# Substitutions in a nanobody against the ATP synthase epsilon chain

The target is the epsilon chain of ATP synthase from the cyanobacterium *Prochlorococcus marinus*.

Target sequence: MPISLKVLAPNKNVYQGEAEEVILPSTTGQLGVLPGHISLVTAIDIGVLRLRMNSQWQSIALMGGFAEIESDEVIVLVNNAEIGSDIDVQNAEQDLKEAKLVMTKFPENEKNSEKIKALQEISKAEARIQAAKN

Starting nanobody: DVQLVESGGGLVQAGGSLRLSCAASGFTDDGYNMYWGRQAPGKGREWVSGINYRGETLAYASSVKGRFTISRDNAKNTLYLQMNNLKPEDTALYYCARFDPDQSIFAYWGQGTQVTVSS

The two are predicted to dock like this:
Amino acid sequence: MPISLKVLAPNKNVYQGEAEEVILPSTTGQLGVLPGHISLVTAIDIGVLRLRMNSQWQSIALMGGFAEIESDEVIVLVNNAEIGSDIDVQNAEQDLKEAKLVMTKFPENEKNSEKIKALQEISKAEARIQAAKN
Amino acid sequence: DVQLVESGGGLVQAGGSLRLSCAASGFTDDGYNMYWGRQAPGKGREWVSGINYRGETLAYASSVKGRFTISRDNAKNTLYLQMNNLKPEDTALYYCARFDPDQSIFAYWGQGTQVTVSS
Repeated sequence: MPISLKVLAPNKNVYQGEAEEVILPSTTGQLGVLPGHISLVTAIDIGVLRLRMNSQWQSIALMGGFAEIESDEVIVLVNNAEIGSDIDVQNAEQDLKEAKLVMTKFPENEKNSEKIKALQEISKAEARIQAAKN
Repeated sequence: DVQLVESGGGLVQAGGSLRLSCAASGFTDDGYNMYWGRQAPGKGREWVSGINYRGETLAYASSVKGRFTISRDNAKNTLYLQMNNLKPEDTALYYCARFDPDQSIFAYWGQGTQVTVSS
């Protein structure tokens, strides 16, 4: 029996379908989910979800959130998500360049909320580029 | 019939604490998970924490872990967020949400309560 996968942002259903395997970017590392997986809830990092069905892999960029696994259902609740095939790679690469430039304003060991946001923007752009390339 | 109403926001100095509440009404208690989210001015929405129907904490966003605690009282149909050691970057409209597994969407949202953290 395949896994039922749903990827939900606050105001839309980003993906709903079946998968033979799902790989989640858990905050503790990549988490592989196959049919029969035990029940689990985990935090989801900024990163790429990968799913396989019929020997085909798809990627979804995730902007952080939570995942619940129960009874061969995987529900991923994220702040935002984009299916890899829908991502404009040039736009994502430009966003990465801009985020890295912002980061140069905070050299050395400065700790503040704007530096943290810049690091998150880098991570978001990297995830989008990775998802777009499969 | 169905409502989620947040309260407990306000103005607080950095380092201070607030406790938010989300009162749910019009639901049959069928054990849905509940979540806190927030939206800072000019920013996108961010999930903060979730709690399952049994009262077990699902997760915290890394930005609040160790400072915020989610809890719920199912007898009162109320969700809580205890916020300690508040920082100016925690300034946001805080809202609660309930997932509707039958429709696979967040069909139920509160209007939010404003938290403003001054330095």

Both chains are numbered sequentially, without an antibody numbering scheme. The target site consists mainly of β-strands, with nonpolar residues such as Leu8, Val41, Phe66 and Leu77 alongside the charged Lys6, Glu68 and Glu70. All structures and binding effects here are computed, not measured.

Each mutant is built from and compared with the parent, the best design so far. The first parent is the starting nanobody, which cannot be placed reliably on the target.

## S104E

S104E, in CDR3, is predicted to be neutral, and the parent stays. Neither serine nor glutamate gives a dependable model of the complex, so there are no contacts to compare.

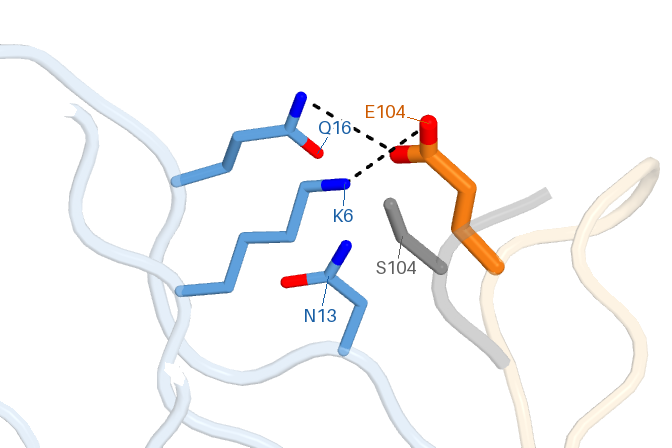
S104E is shown with target Lys6, Asn13 and Gln16, with the old side chain gray, the new one orange and target residues blue. These views use one predicted model apiece and draw its polar contacts as dashes; the discussion ignores those that don't recur across predictions.

## L58Q + S104E + I105P + A107Y

L58Q + S104E + I105P + A107Y ranks slightly better and becomes the parent. A credible complex now emerges, in which Tyr107 of CDR3 rests against target Pro10 and Leu77, offering much more packing surface than alanine could. Binder Gln58 only grazes target Val41, while binder Glu104 and Pro105 make no consistent contact. The gain cannot be assigned to any single substitution.

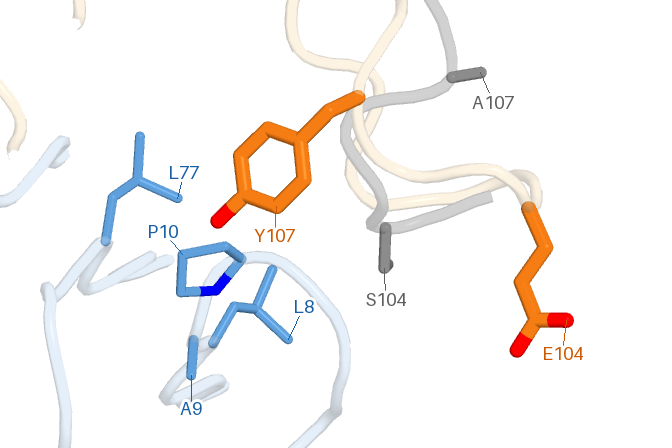
A107Y and S104E appear with target Leu8, Pro10 and Leu77, the old binder overlaid on the new pose.

## N33K + F99L

N33K + F99L is predicted to be beneficial and is carried forward. In CDR1, Asn33 hydrogen-bonds to target Glu68; the longer, positively charged Lys33 forms salt bridges with both Glu68 and Glu70 and touches target Ile75. In CDR3, Leu99 keeps phenylalanine's contacts with target Leu8, Ile75 and Leu77. Charge pairing is the likelier explanation, although the substitutions are not tested separately.

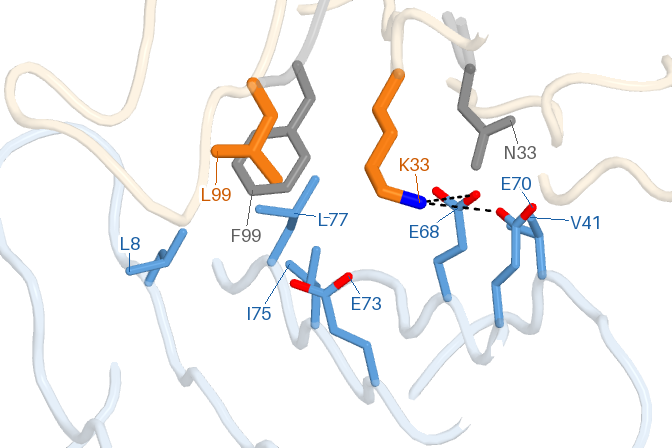
N33K and F99L are shown with target Leu8, Glu68, Glu70, Ile75 and Leu77.

## D29F

D29F leaves the ranking essentially unchanged and is not kept. Neither side chain at this CDR1 position engages the target steadily. Elsewhere, binder Glu46 gains packing with target Asn79, while contacts with target Leu8, Leu40 and Thr42 are lost.

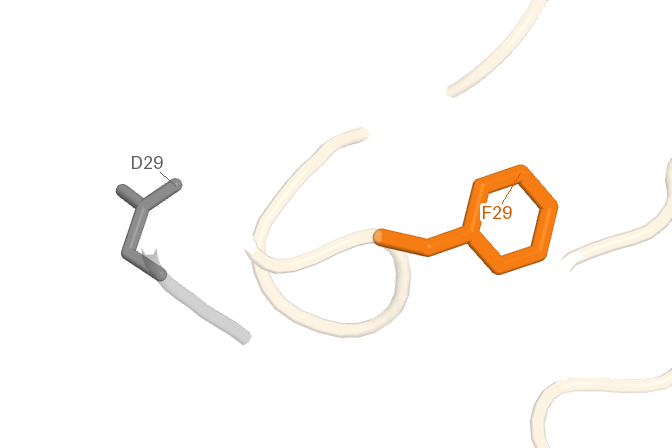
D29F is shown with the old binder overlaid on the new pose and no target residue close enough to draw.

## K33D + T57I + F106R

K33D + T57I + F106R is predicted to be strongly deleterious and is discarded. The complex can no longer be modelled with confidence. Aspartate at binder position 33 would face target Glu68 and Glu70, plausibly turning attraction into repulsion. The other substitutions may contribute: isoleucine lacks the hydroxyl of binder Thr57, which hydrogen-bonds to the target's Val41 backbone, and Arg106 replaces a ring lying against target Leu8 and Asn13.

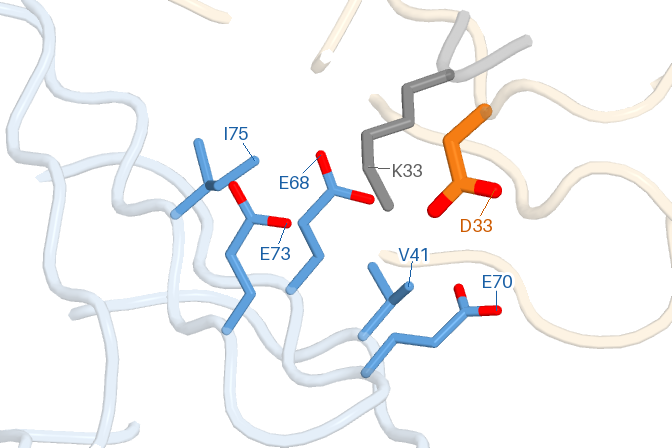
K33D is shown with target Glu68, Glu70, Glu73 and Ile75.

## G31S + R54K + Q103P

With G31S + R54K + Q103P, the modelled interaction gets stronger, giving a new parent. Binder positions 31 and 54 lack steady contacts before and after. Pro103 in CDR3, unlike the glutamine it replaces, hydrogen-bonds through its backbone to target Gln16. Proline restricts backbone motion and may favor a suitable loop shape. Nearby packing shifts too: binder Pro105 takes over from Phe106 against target Leu8, and binder Leu99 leaves target Leu77.

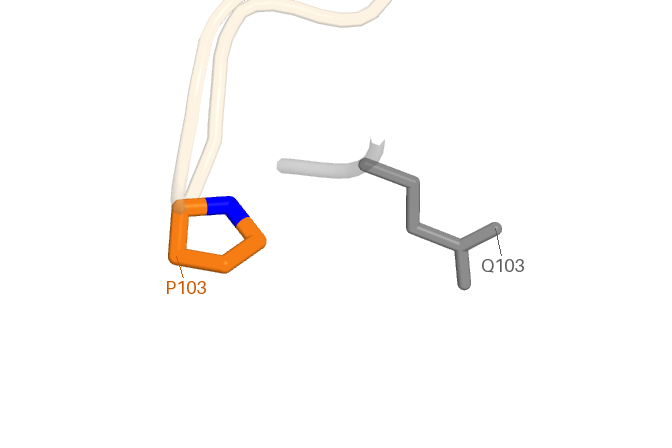
Q103P is shown with the old binder overlaid on the new pose and no target residue within drawing range.

## D29F in a different parent

This time D29F ranks better and is retained. Binder Phe29 still has no steady contact. In the framework, Glu46 gains a hydrogen bond to target Asn79 and Trp47 loses one to the target's Val78 backbone, an exchange that does not clearly explain the gain. A substitution's predicted effect can evidently depend on its background.

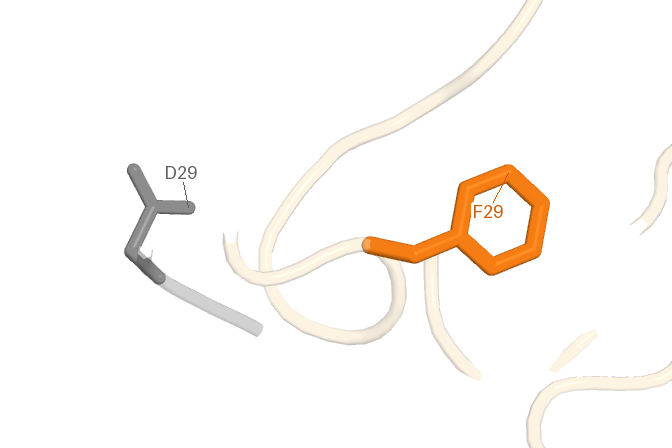
D29F appears with the old binder superimposed on the new pose and no target residue near enough to show.

## Q58Y + P101W

Q58Y + P101W is expected to hurt substantially, so the parent stands. Binder Tyr58, like glutamine, only brushes target Val41. In CDR3, Trp101 replaces proline's glancing contacts with packing against target Lys6, Leu8 and Ile75. However, binder Tyr35 and Glu46 lose their respective hydrogen bonds to target Glu68 and Asn79, and binder Lys43 approaches the like-charged target Lys117. The bulky indole may gain local packing by displacing the rest of the interface.

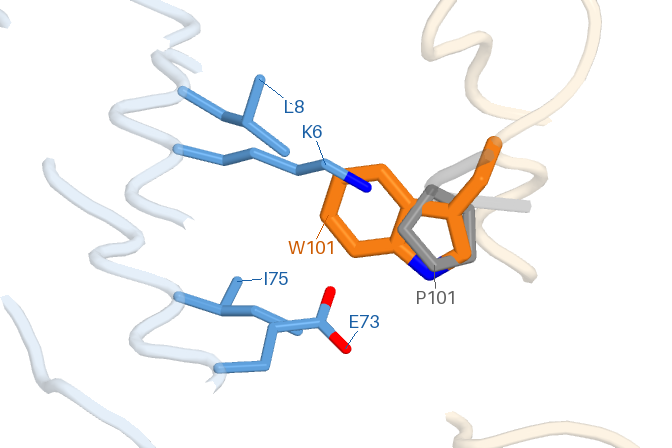
P101W is shown with target Lys6, Leu8, Glu73 and Ile75.

## K33N + P101S

K33N + P101S ranks far worse and is dropped. Binder Ser101 adds hydrogen bonds to target Lys6 and Glu73, but binder Asn33 trades the salt bridges for a hydrogen bond and packing with target Glu68. Binder Tyr35 also loses packing against target Phe66 and Glu68. The new hydrogen bonds apparently cannot offset the loss of charge pairing, packing or proline's rigidity.

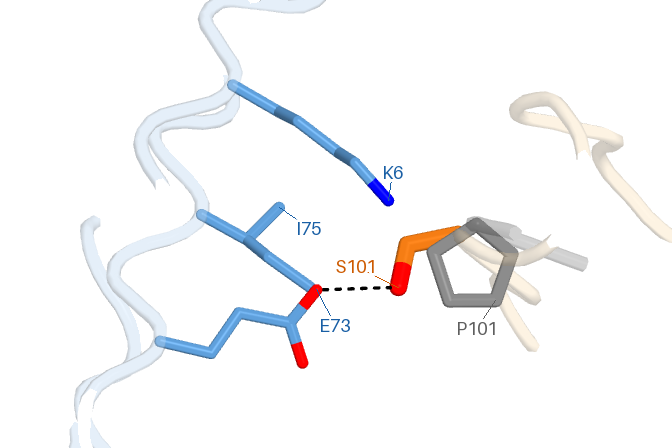
P101S is shown with target Lys6, Glu73 and Ile75.

## F106K

F106K is expected to help, and this mutant becomes the parent. Binder Phe106 has no persistent target contact by this stage, nor does lysine make one. Its neighbor Tyr107 gains a hydrogen bond to the backbone of target Lys12, while binder Pro105 loses contact with target Lys6. The benefit may therefore be indirect, through an adjustment of CDR3.

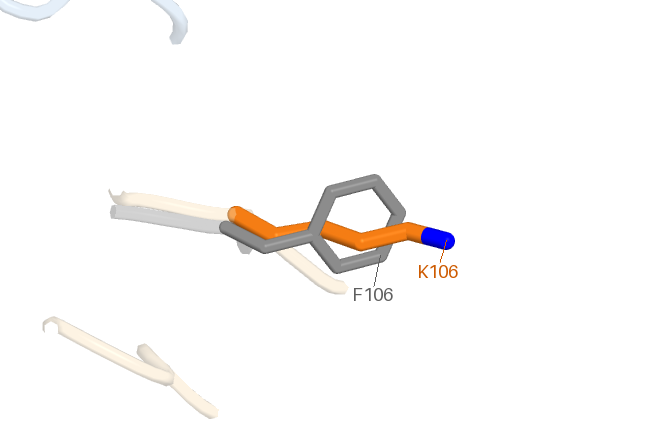
F106K is shown with no target residue close enough to draw.

## Y35R + A59D + L99W + Y107L

Y35R + A59D + L99W + Y107L is predicted to be highly deleterious and is rejected. No reliable complex remains. In the parent, Tyr35, Ala59 and Leu99 together cover target Leu8, Val41, Phe66 and Leu77, a nonpolar surface where added charges or bulk probably fit poorly. Leucine also lacks the hydrogen-bonding hydroxyl of binder Tyr107. Any of these changes could be responsible.

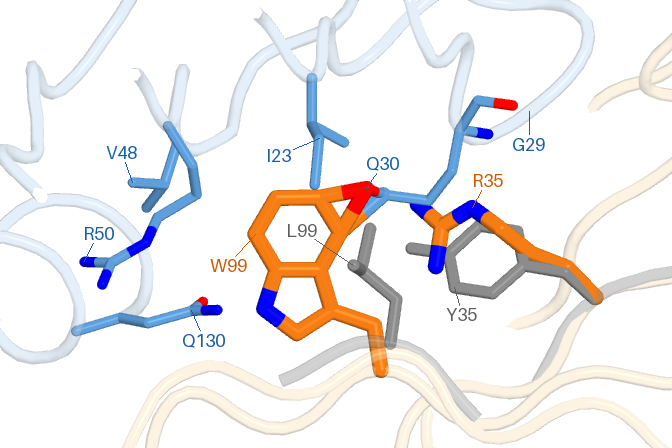
Y35R and L99W appear with target Ile23, Gln30, Val48 and Arg50, the old binder overlaid on the new pose.

## Q58K + A59V

Q58K + A59V, in CDR2, is predicted to be neutral and is not adopted. Binder Lys58 remains at the fringe of target Val41. Binder Val59 keeps alanine's contacts with target Val41 and Phe66 and adds Thr42, suggesting room for a slightly larger nonpolar side chain without obvious reward.

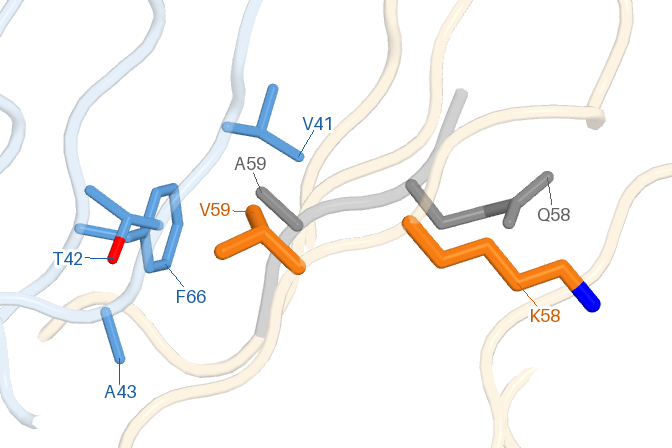
Q58K and A59V are shown with target Val41, Thr42, Ala43 and Phe66.

## K33S + T57Y + D102Y + Y107L

With K33S + T57Y + D102Y + Y107L, the modelled interaction gets much weaker, and the parent is kept. Binder Ser33 hydrogen-bonds to target Glu68 but cannot form salt bridges. Binder Tyr102 replaces aspartate's unfavorable approach to target Glu73 with a hydrogen bond, yet sacrifices a salt bridge to target Lys6. Binder Leu107 lies against target Leu8 and Pro10 without tyrosine's bonds to the Ala9 and Lys12 backbone, and binder Tyr57 adds contact with target Leu40. The lost polar interactions probably outweigh the new packing.

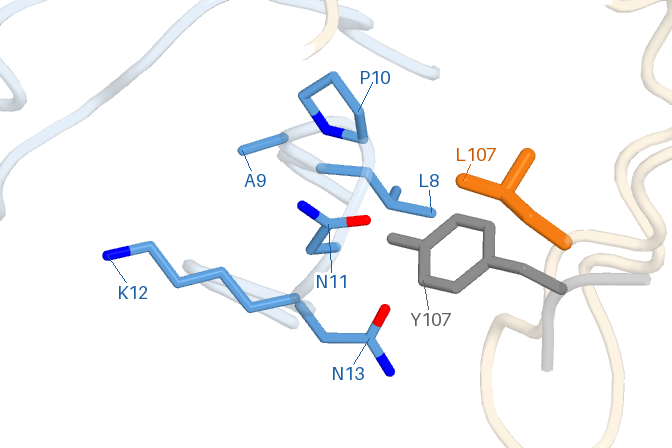
Y107L is shown with the target segment from Leu8 to Asn13.

## T57I + A59M

T57I + A59M ranks worse and is not carried forward. Binder Ile57 still meets target Val41, while binder Met59 extends to target Glu68. Binder Tyr35 loses its packing on that glutamate, suggesting that methionine crowds it, and binder Tyr107 loses its hydrogen bond to target Lys12. A cost from isoleucine cannot be excluded.

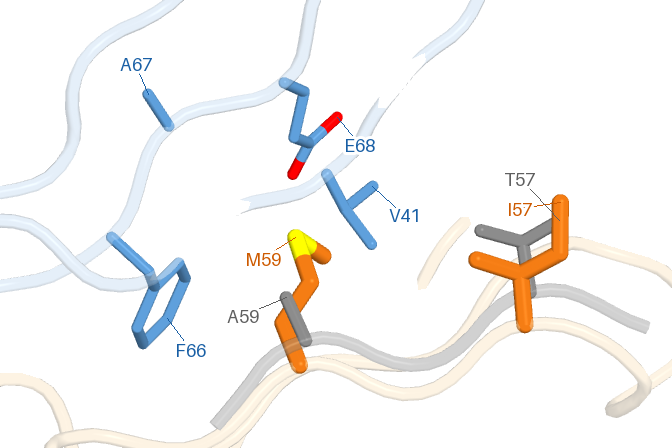
T57I and A59M are shown with target Val41, Phe66, Ala67 and Glu68.

## The resulting design and its interface

The best design is the F106K mutant, which ranks far better than the start and has a confidently predicted interface. It carries D29F + G31S + N33K + R54K + L58Q + F99L + Q103P + S104E + I105P + F106K + A107Y.

Final sequence: DVQLVESGGGLVQAGGSLRLSCAASGFTFDSYKMYWGRQAPGKGREWVSGINYKGETQAYASSVKGRFTISRDNAKNTLYLQMNNLKPEDTALYYCARLDPDPEPKYYWGQGTQVTVSS

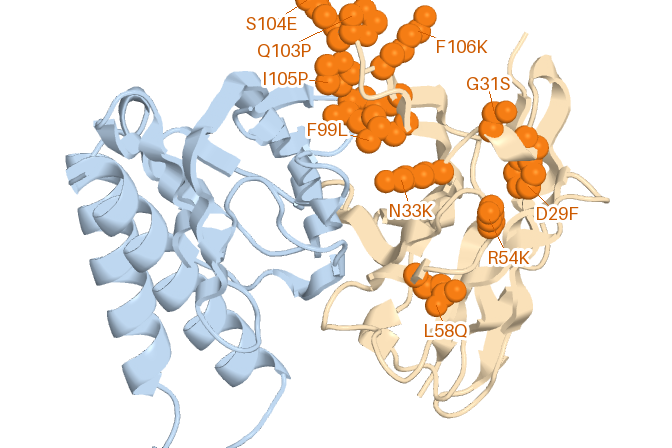
The final complex shows the target in pale blue and the binder in pale orange, with side chains that differ from the start as orange spheres.

The predictions favor a binder that combines nonpolar packing with matched charges. In CDR1, a long, positive side chain, Lys33, pairs with target Glu68 and Glu70. Binder Tyr35 supplies a ring for target Phe66 and Leu77 and a hydrogen bond to Glu68. In CDR2, compact Thr57 and Ala59 suit target Val41. The unvaried framework also participates: Trp47 covers target Pro10, Phe66 and Leu77, Arg45 and Trp109 meet target Pro10, and Glu46 hydrogen-bonds to target Asn79.

In CDR3, the favored design sets the modestly sized, nonpolar Leu99, Pro101 and Pro105 against target Leu8 or Ile75. Binder Asp102 pairs with target Lys6, the backbone of binder Pro103 bonds to target Gln16, and binder Tyr107 hydrogen-bonds to the target backbone at Ala9 and Lys12.

The predictions argue against removing the binder's positive charge at 33, replacing its tyrosines at 35 and 107 or its proline at 101, and placing larger residues at 57 or long or charged ones at 59. These cautions are inferred from combined substitutions, several of which show that extra local contacts can accompany a weaker modelled interaction when established ones are lost.